# Nanobody variants against a DUF4160 protein

The target is a bacterial DUF4160 domain-containing protein.

Target sequence: MPEICTFYGIRITINWEKNAPHHKPHFHASYGGFEAVYSTEGELLAGKLPPRQTKLVIAWAALHKPELDDNWYLASSNGTCFRIDPLI

Starting nanobody (numbered sequentially, not by an antibody scheme): QWQLVESGGGLVQAGGSLRLSCTASGFTSNPPMFGWYRQTAGNEREWVALIILDGTIAYADSVKGRFTISRDNAKNTVYLQMNSLKPEDTAVYYCTALQYDDDRGGSIWYWGQGTPVTVSS

Folding the sequences together gives this model.
């Protein structure tokens, strides 16, 4: 799965998906055994992360929304996604 | 050939319980994620619960404390125990499984045909 960012043990991926229930631009976040799906607006669509990691992901997404939207478009059109800067 | 088959839906009075089952077959390996979604007429499918291979579970806020998801990896079966049912829980319930696609590194969502649940007052 194409990883586009990692910070504080959180892994961010954007994938080409078929038959997905979520039609908004979105990304996947994982931390340990937890997985969640967020819109590029920072809305939780499915799953869950622990509370601290949730706050970190929402903050990171707010800073990088344009790049997340671009990566989602690339993934949806069989393009090549690019990495995004981590949260410092 | 992949297949997801749901069962257990029906008519129940408010406050009652139902147990839904979903059996997956035709997959080459255990799906990384199973989930339940539900849909009312004219609306998008709404996430209810998910469970991943390592046993991690998440619930939508609207069902926490009332619904319990579990899986039996040996049988490729996922269950949804629905307690304290409310009329708002009336929907068609869909089982889903997420599988990784080796060709492009993407993901494919597989869906069952749905099992109707009606909760009367």
């Amino acid at each position: 799965m194409p990883e586009i960012c990692t910070f504080y043990g959180i892994r961010i991926t954007i994938n080409w998906e078929k038959n997905a229930p979520h039609h908004k631009p979105h990304f996947h976040a994982s931390y340990g055994g937890f997985e969640a799906v967020y819109s590029t607006e920072g809305e939780l669509l499915a799953g869950k992360l622990p509370p601290r990691q949730t706050k970190l992901v929402i903050a990171w997404a707010a800073l990088h929304k344009p790049e997340l939207d671009d990566n989602w478009y690339l993934a949806s059109s069989n393009g090549t996604c690019f990495r995004i800067d981590p949260l410092i | 050939q992949w297949q997801l088959v749901e069962s257990g839906g029906g008519l129940v009075q408010a406050g009652g319980s139902l147990r839904l089952s979903c059996t997956a077959s035709g997959f080459t390996s255990n799906p990384p994620m199973f989930g339940w979604y539900r849909q009312t007429a004219g609306n998008e499918r709404e996430w209810v619960a998910l469970i991943i291979l390592d046993g991690t579970i998440a619930y939508a806020d609207s069902v926490k404390g009332r619904f319990t998801i579990s899986r039996d990896n040996a049988k490729n079966t996922v269950y949804l125990q629905m307690n304290s049912l409310k009329p708002e829980d009336t929907a068609v319930y869909y089982c889903t499984a997420l599988q990784y696609d080796d060709d492009r590194g993407g993901s494919i969502w597989y869906w069952g045909q749905g099992t109707p649940v009606t909760v009367s007052s």

All structures and binding outcomes here are computed predictions, not measurements.

Round 1. G106K+I108S alters the nanobody's CDR3, where G106 grazes target N15 and W16 and I108 rests on target K18. Predicted binding is reduced, so the starting design remains the parent sequence. The model cannot place the variant reliably, which leaves no contacts to explain the loss.

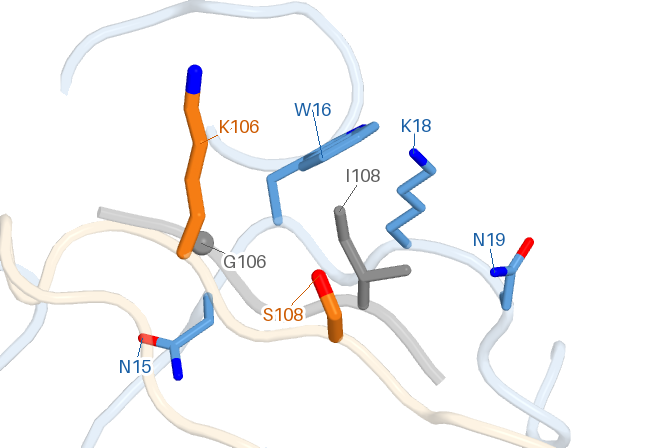
G106K+I108S near target W16 and K18, with old side chains gray, new ones orange and target residues blue. In every panel, a dashed line is a polar contact in that particular model; the discussion ignores those that don't recur across predictions.

Round 2. L50K+G106A+I108L changes the same two positions plus L50 in CDR2, which lies against target A46 and G47. By the model, this variant is far less likely to bind. Its placement is uncertain, but burying a charged lysine against those small, uncharged residues may be costly.

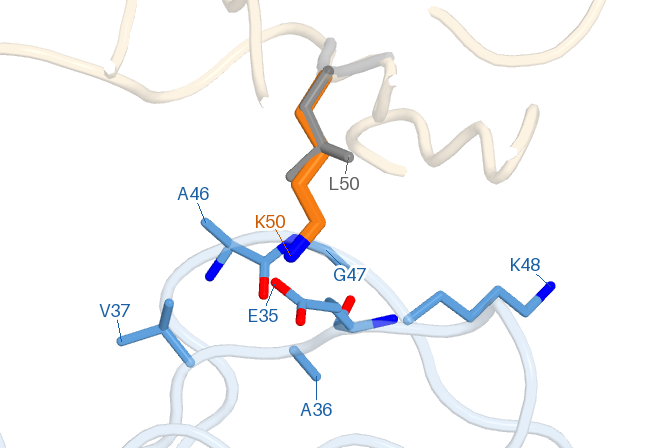
L50K overlaid on the parent's pose, near target A46 and G47.

Round 3. In T56H+G106L+W109M, the old CDR2 threonine hydrogen-bonds to the target G33 backbone and touches target F34. In CDR3, G106 grazes target W16, while W109 pairs backbones with target K18 and covers N19, A20 and P21. Predicted binding is greatly reduced. No dependable pose emerges; losing the broad tryptophan ring is one possible cause.

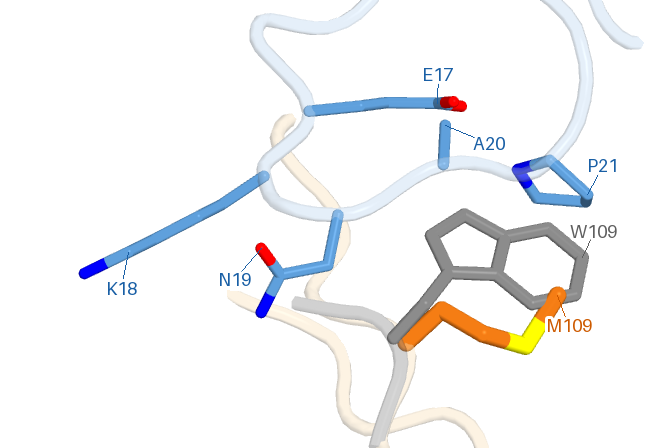
W109M overlaid on the parent's pose, near target N19, A20 and P21.

Round 4. D101V+I108Y replaces CDR3 residues that lean on target W16 and K18, respectively. The pair is predicted to destabilize the complex. Without a trustworthy structure, the cause stays open.

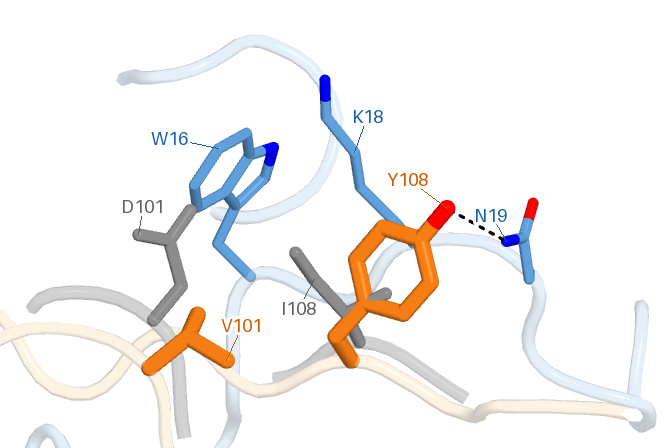
D101V+I108Y beside target W16 and K18.

Round 5. D54L+A58Y+W109E changes two CDR2 residues: D54, which skims target G33, and A58, which sits against target G47 and K48. It also takes the tryptophan off target N19 to P21. The variant is less likely to bind, by the model. It has no settled pose, though glutamate seems a poor substitute for a large aromatic surface.

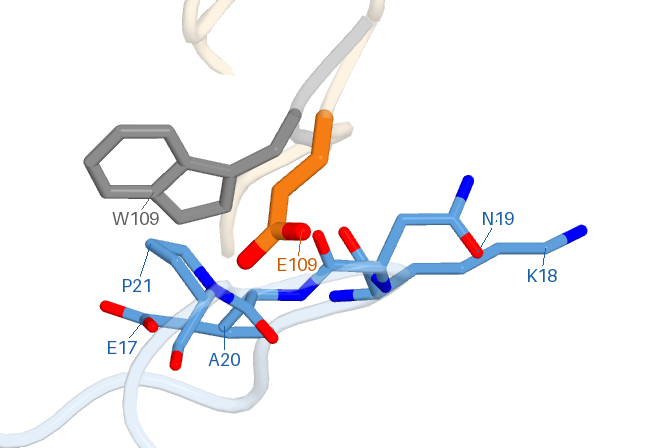
W109E overlaid on the parent's pose, along target E17 to P21.

Round 6. A58H+W109H puts histidines where the binder meets target G47 and K48 and target N19 to P21. Predicted binding falls sharply. The model finds no convincing arrangement; histidine could be too large at 58, too small at 109, or both.

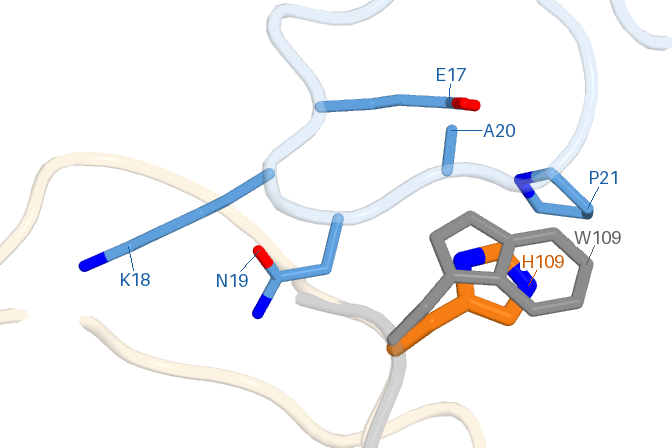
W109H overlaid on the parent's pose, near target N19 to P21.

Round 7. F34M+G106K+I108S combines the first round's changes, at positions facing target W16 and K18, with one at binder F34, a CDR1 residue lacking steady target contact. Predicted binding is greatly improved, and this becomes the parent sequence. K106 now lies on target W16, while S108 only brushes K18. Binder M33 and I52 gain contact with target E35, and binder E44 with target H23. Binder L50 loosens from target G47, D101 leaves target W16, and W109 loses its backbone bond to target N19. Only F34M separates this variant from round 1, so it makes the difference in this background. M34 has no steady target contact either, which suggests that the flexible methionine lets the binding loops settle differently.

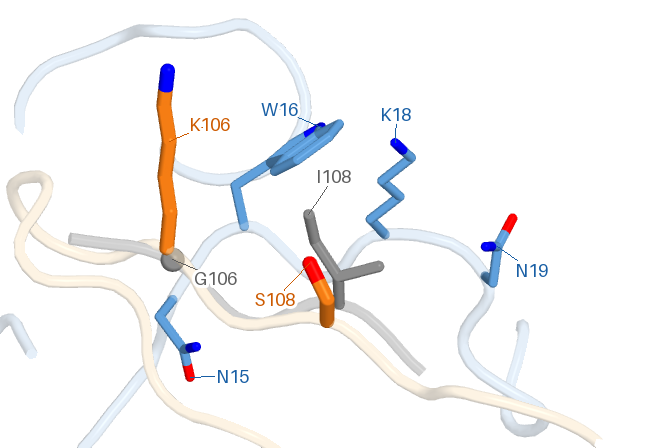
G106K+I108S beside target N15, W16 and K18.

Round 8. L50Q+S107L+W109Y changes L50, which grazes target G47; S107, which pairs backbones with target W16 and K18; and W109, which hydrogen-bonds to target E17 and covers N19 to P21. The model predicts a strongly destabilized complex. No reliable pose remains, so keeping an aromatic ring at 109 is not enough in this combination.

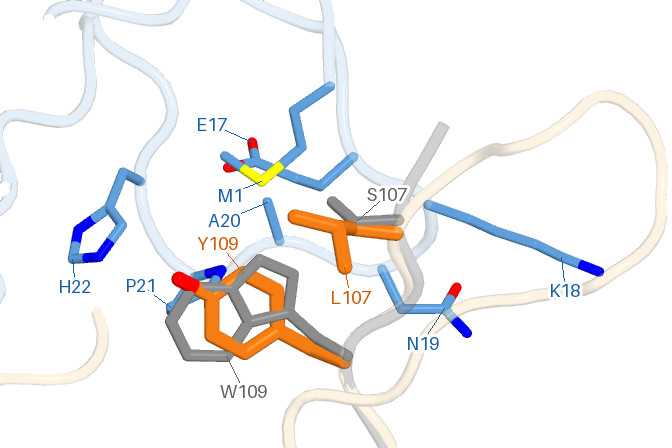
S107L+W109Y beside target E17 to H22.

Round 9. P32D+D54N changes a CDR1 proline with no lasting target contact and a CDR2 aspartate that touches target G33. The variant is more likely to bind, by the model, and becomes the parent sequence. N54 hydrogen-bonds to the target G33 backbone, and binder Y100 gains packing against target E35. Unlike a charged aspartate, asparagine can donate a hydrogen bond to a backbone carbonyl. That may explain the gain, although P32D could also contribute.

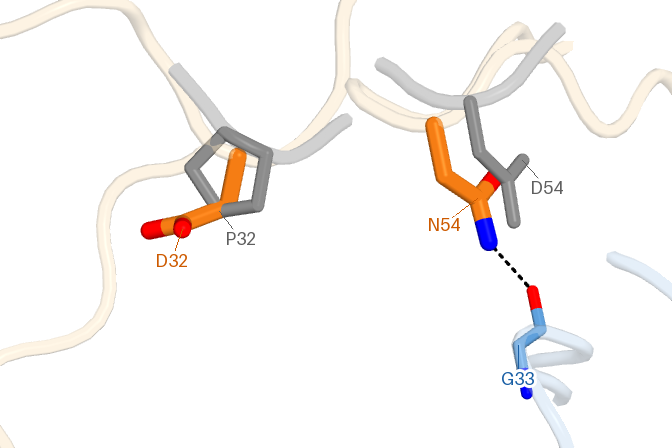
P32D+D54N shown with target G33.

Round 10. K106E+S108Q replaces the lysine on target W16 and the serine that brushes target K18. Predicted binding is reduced. E106 still touches W16 and Q108 packs against K18, but binder G105 loses its backbone bond to W16 and Y100 its packing on target E35. A negative side chain may suit the electron-rich tryptophan ring less well than lysine does.

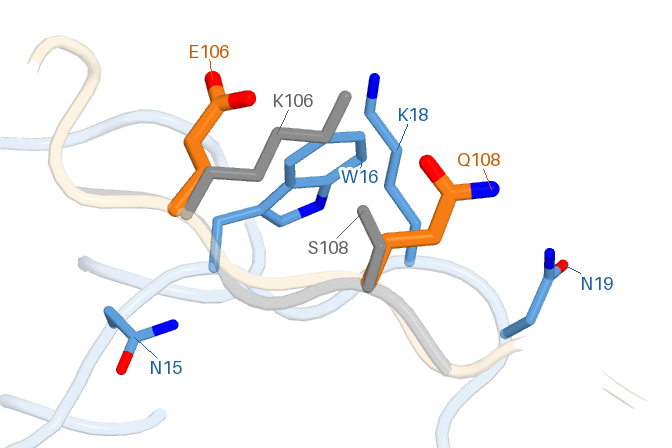
K106E+S108Q beside target W16 and K18.

Round 11. L50N+Y100W+W109N changes L50, at the edge of target A46 and G47; Y100, which touches target M1 and hydrogen-bonds to E35; and W109, which spans target E17 to H22. By the model, binding becomes much less likely. The pose is unresolved, and disturbing two aromatic CDR3 contacts at once is a plausible cause.

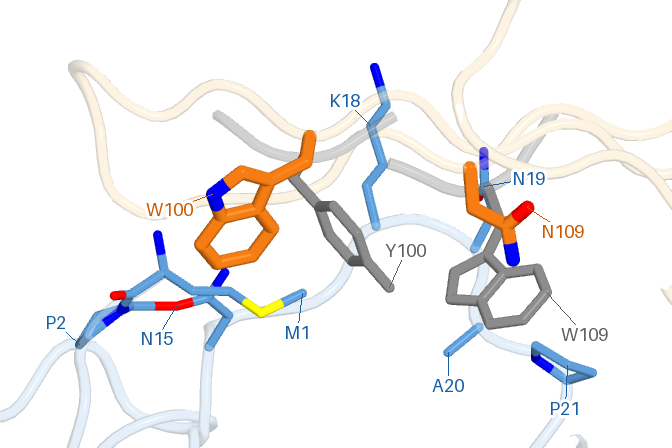
Y100W+W109N overlaid on the parent's pose, near target M1 and N19 to P21.

Round 12. A58Y+K106I changes the alanine against target G47 and K48 and the lysine on target W16. The pair is predicted to destabilize the complex severely. Y58 adds contact with target F34 and a hydrogen bond to the E35 backbone, and I106 touches target W16 and K18. However, binder T56 and I57 lose their hydrogen bonds to target G33 and K48, and Y100 its packing on target E35. The bulky tyrosine may win its contacts by displacing its neighbours.

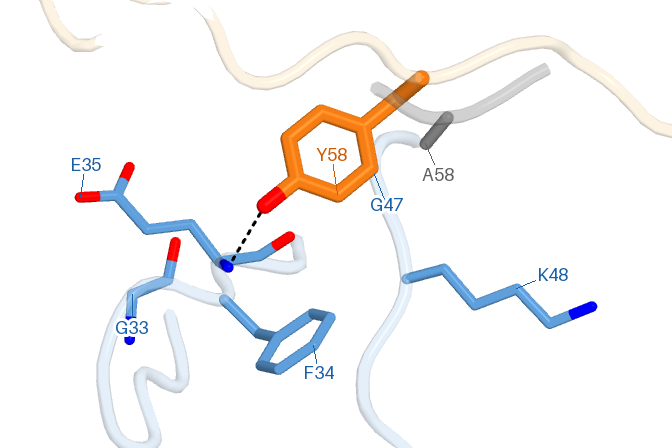
A58Y among target F34, E35, G47 and K48.

Round 13. M33N+A58T+S108E alters M33 on target E35, A58 on target G47 and K48, and S108 beside target K18. Predicted binding is essentially unchanged, and the parent sequence is kept. N33 hydrogen-bonds to E35, T58 keeps the alanine's contacts, and E108 forms a salt bridge with K18. These gains may be offset as binder I57 loses its bond to target K48 and binder K64 approaches that same positive charge.

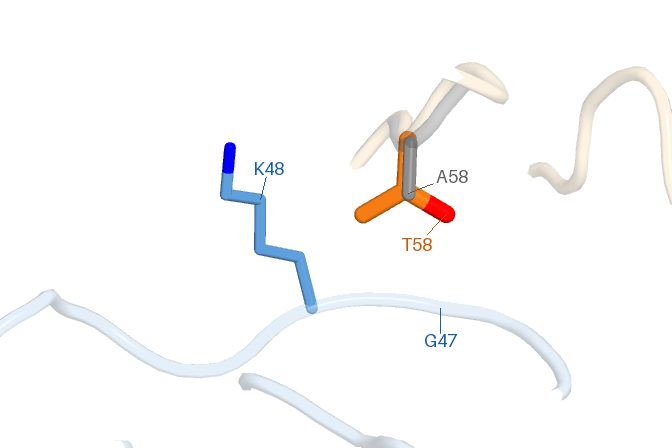
A58T against target G47 and K48.

Round 14. L98N+W109T replaces a CDR3 leucine that just reaches target H28 and the tryptophan lying along target N19 to H22. Predicted binding drops steeply. The variant cannot be positioned with confidence; threonine probably covers too little of that loop, though L98N may share the blame.

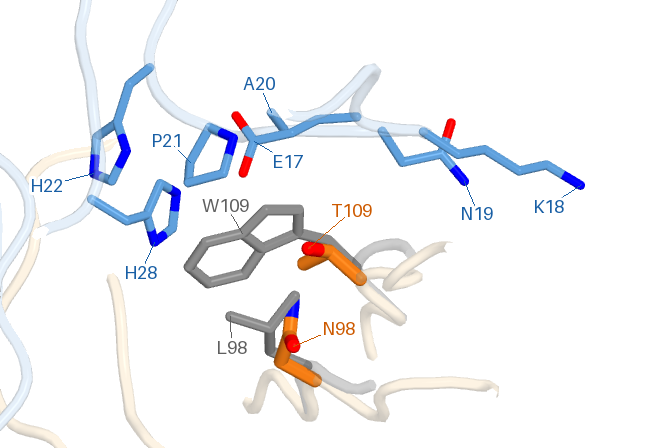
L98N+W109T overlaid on the parent's pose, near target N19 to H22 and H28.

Round 15. T56S+D102I changes T56, which bonds to the target G33 backbone and touches target F34, and D102 in CDR3, which contacts target M1 and bonds to its backbone. The model rates the variant less likely to bind. S56 keeps the hydrogen bond but loses F34, presumably for want of a methyl group, and I102 leaves the target. Binder I57 also loses its bond to target K48, and Y100 its hold on target E35.

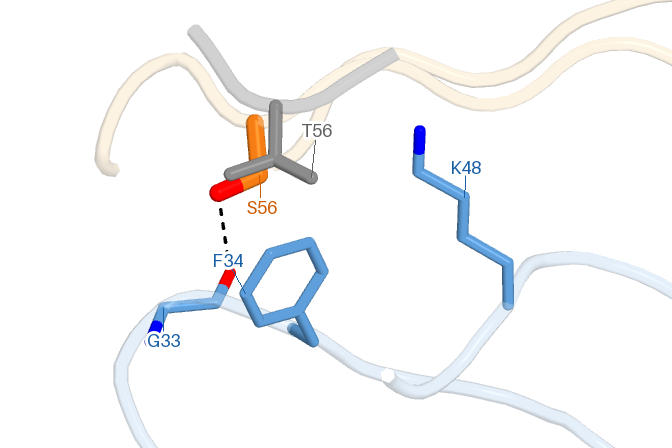
T56S beside target G33, F34 and K48.

Round 16. D101V+W109S changes an aspartate that now lacks steady target contact, along with the tryptophan on target N19 to H22. The complex is predicted to be far less stable. There is no credible pose to inspect, but the result again fits a need for a large ring at 109.

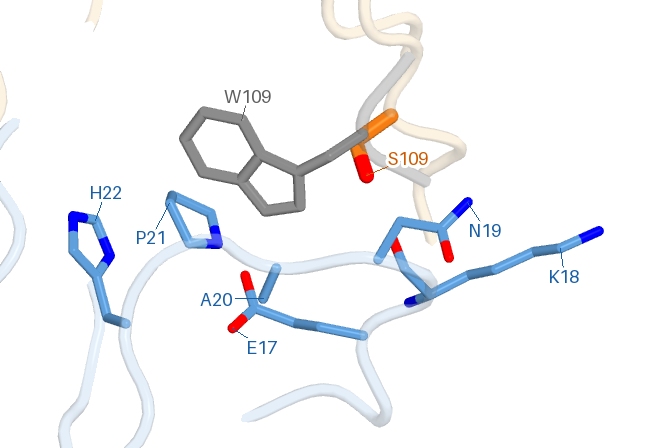
W109S overlaid on the parent's pose, along target E17 to H22.

Round 17. T56I+A58N+D102E alters T56 at target G33 and F34, A58 at target G47 and K48, and D102 at target M1. Predicted binding is much reduced. I56 and N58 still pack against the target, but isoleucine has no hydroxyl to bond with G33. E102 loses M1 despite keeping the charge, hinting that length matters there. The bond from binder I57 to target K48 disappears, as does Y100's hold on target E35.

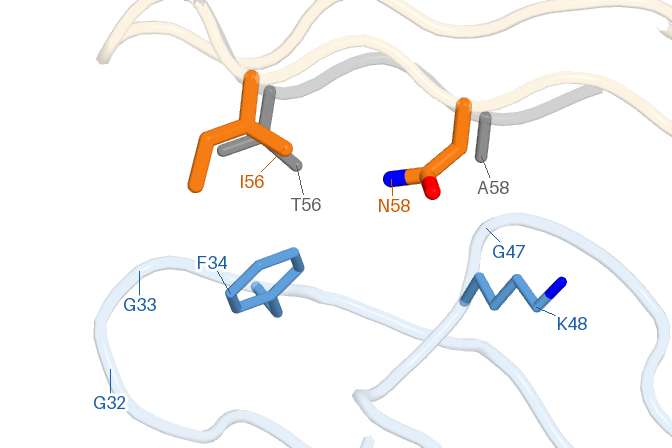
T56I+A58N near target G33, F34, G47 and K48.

The best-ranked variant comes from round 9. It carries P32D+F34M+D54N+G106K+I108S, has a confidently modelled interface, and is predicted to be far more likely to bind than the starting design.

Final sequence: QWQLVESGGGLVQAGGSLRLSCTASGFTSNPDMMGWYRQTAGNEREWVALIILNGTIAYADSVKGRFTISRDNAKNTVYLQMNSLKPEDTAVYYCTALQYDDDRGKSSWYWGQGTPVTVSS

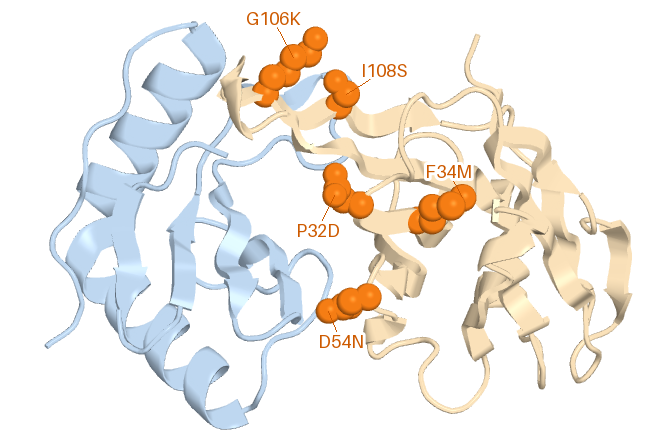
The final complex, with the target pale blue, the binder pale orange and side chains that differ from the start as orange spheres.

Against this target, the predictions favor a CDR3 whose backbone pairs with target W16 and K18 through G105, S107 and W109. They favor lysine at 106 against target W16, and tryptophan at 109 across target N19 to H22. Every variant lacking W109 fares worse, though each also carries other changes. Binder Y100 holds target E35, and the short acidic D102 holds target M1. Framework Y37, E44, W47 and W111 add contacts that no round tests.

In CDR2, the predictions favor hydrogen-bond donors for the target G33 backbone, namely asparagine at 54 and threonine at 56, with a small residue at 58. Away from the contact surface, they favor methionine over phenylalanine at binder position 34, at least alongside K106 and S108.

On the evidence of combined changes, they disfavor polar replacements for binder L50, rings at 58, and new contacts gained at the expense of existing backbone hydrogen bonds and Y100's packing on target E35.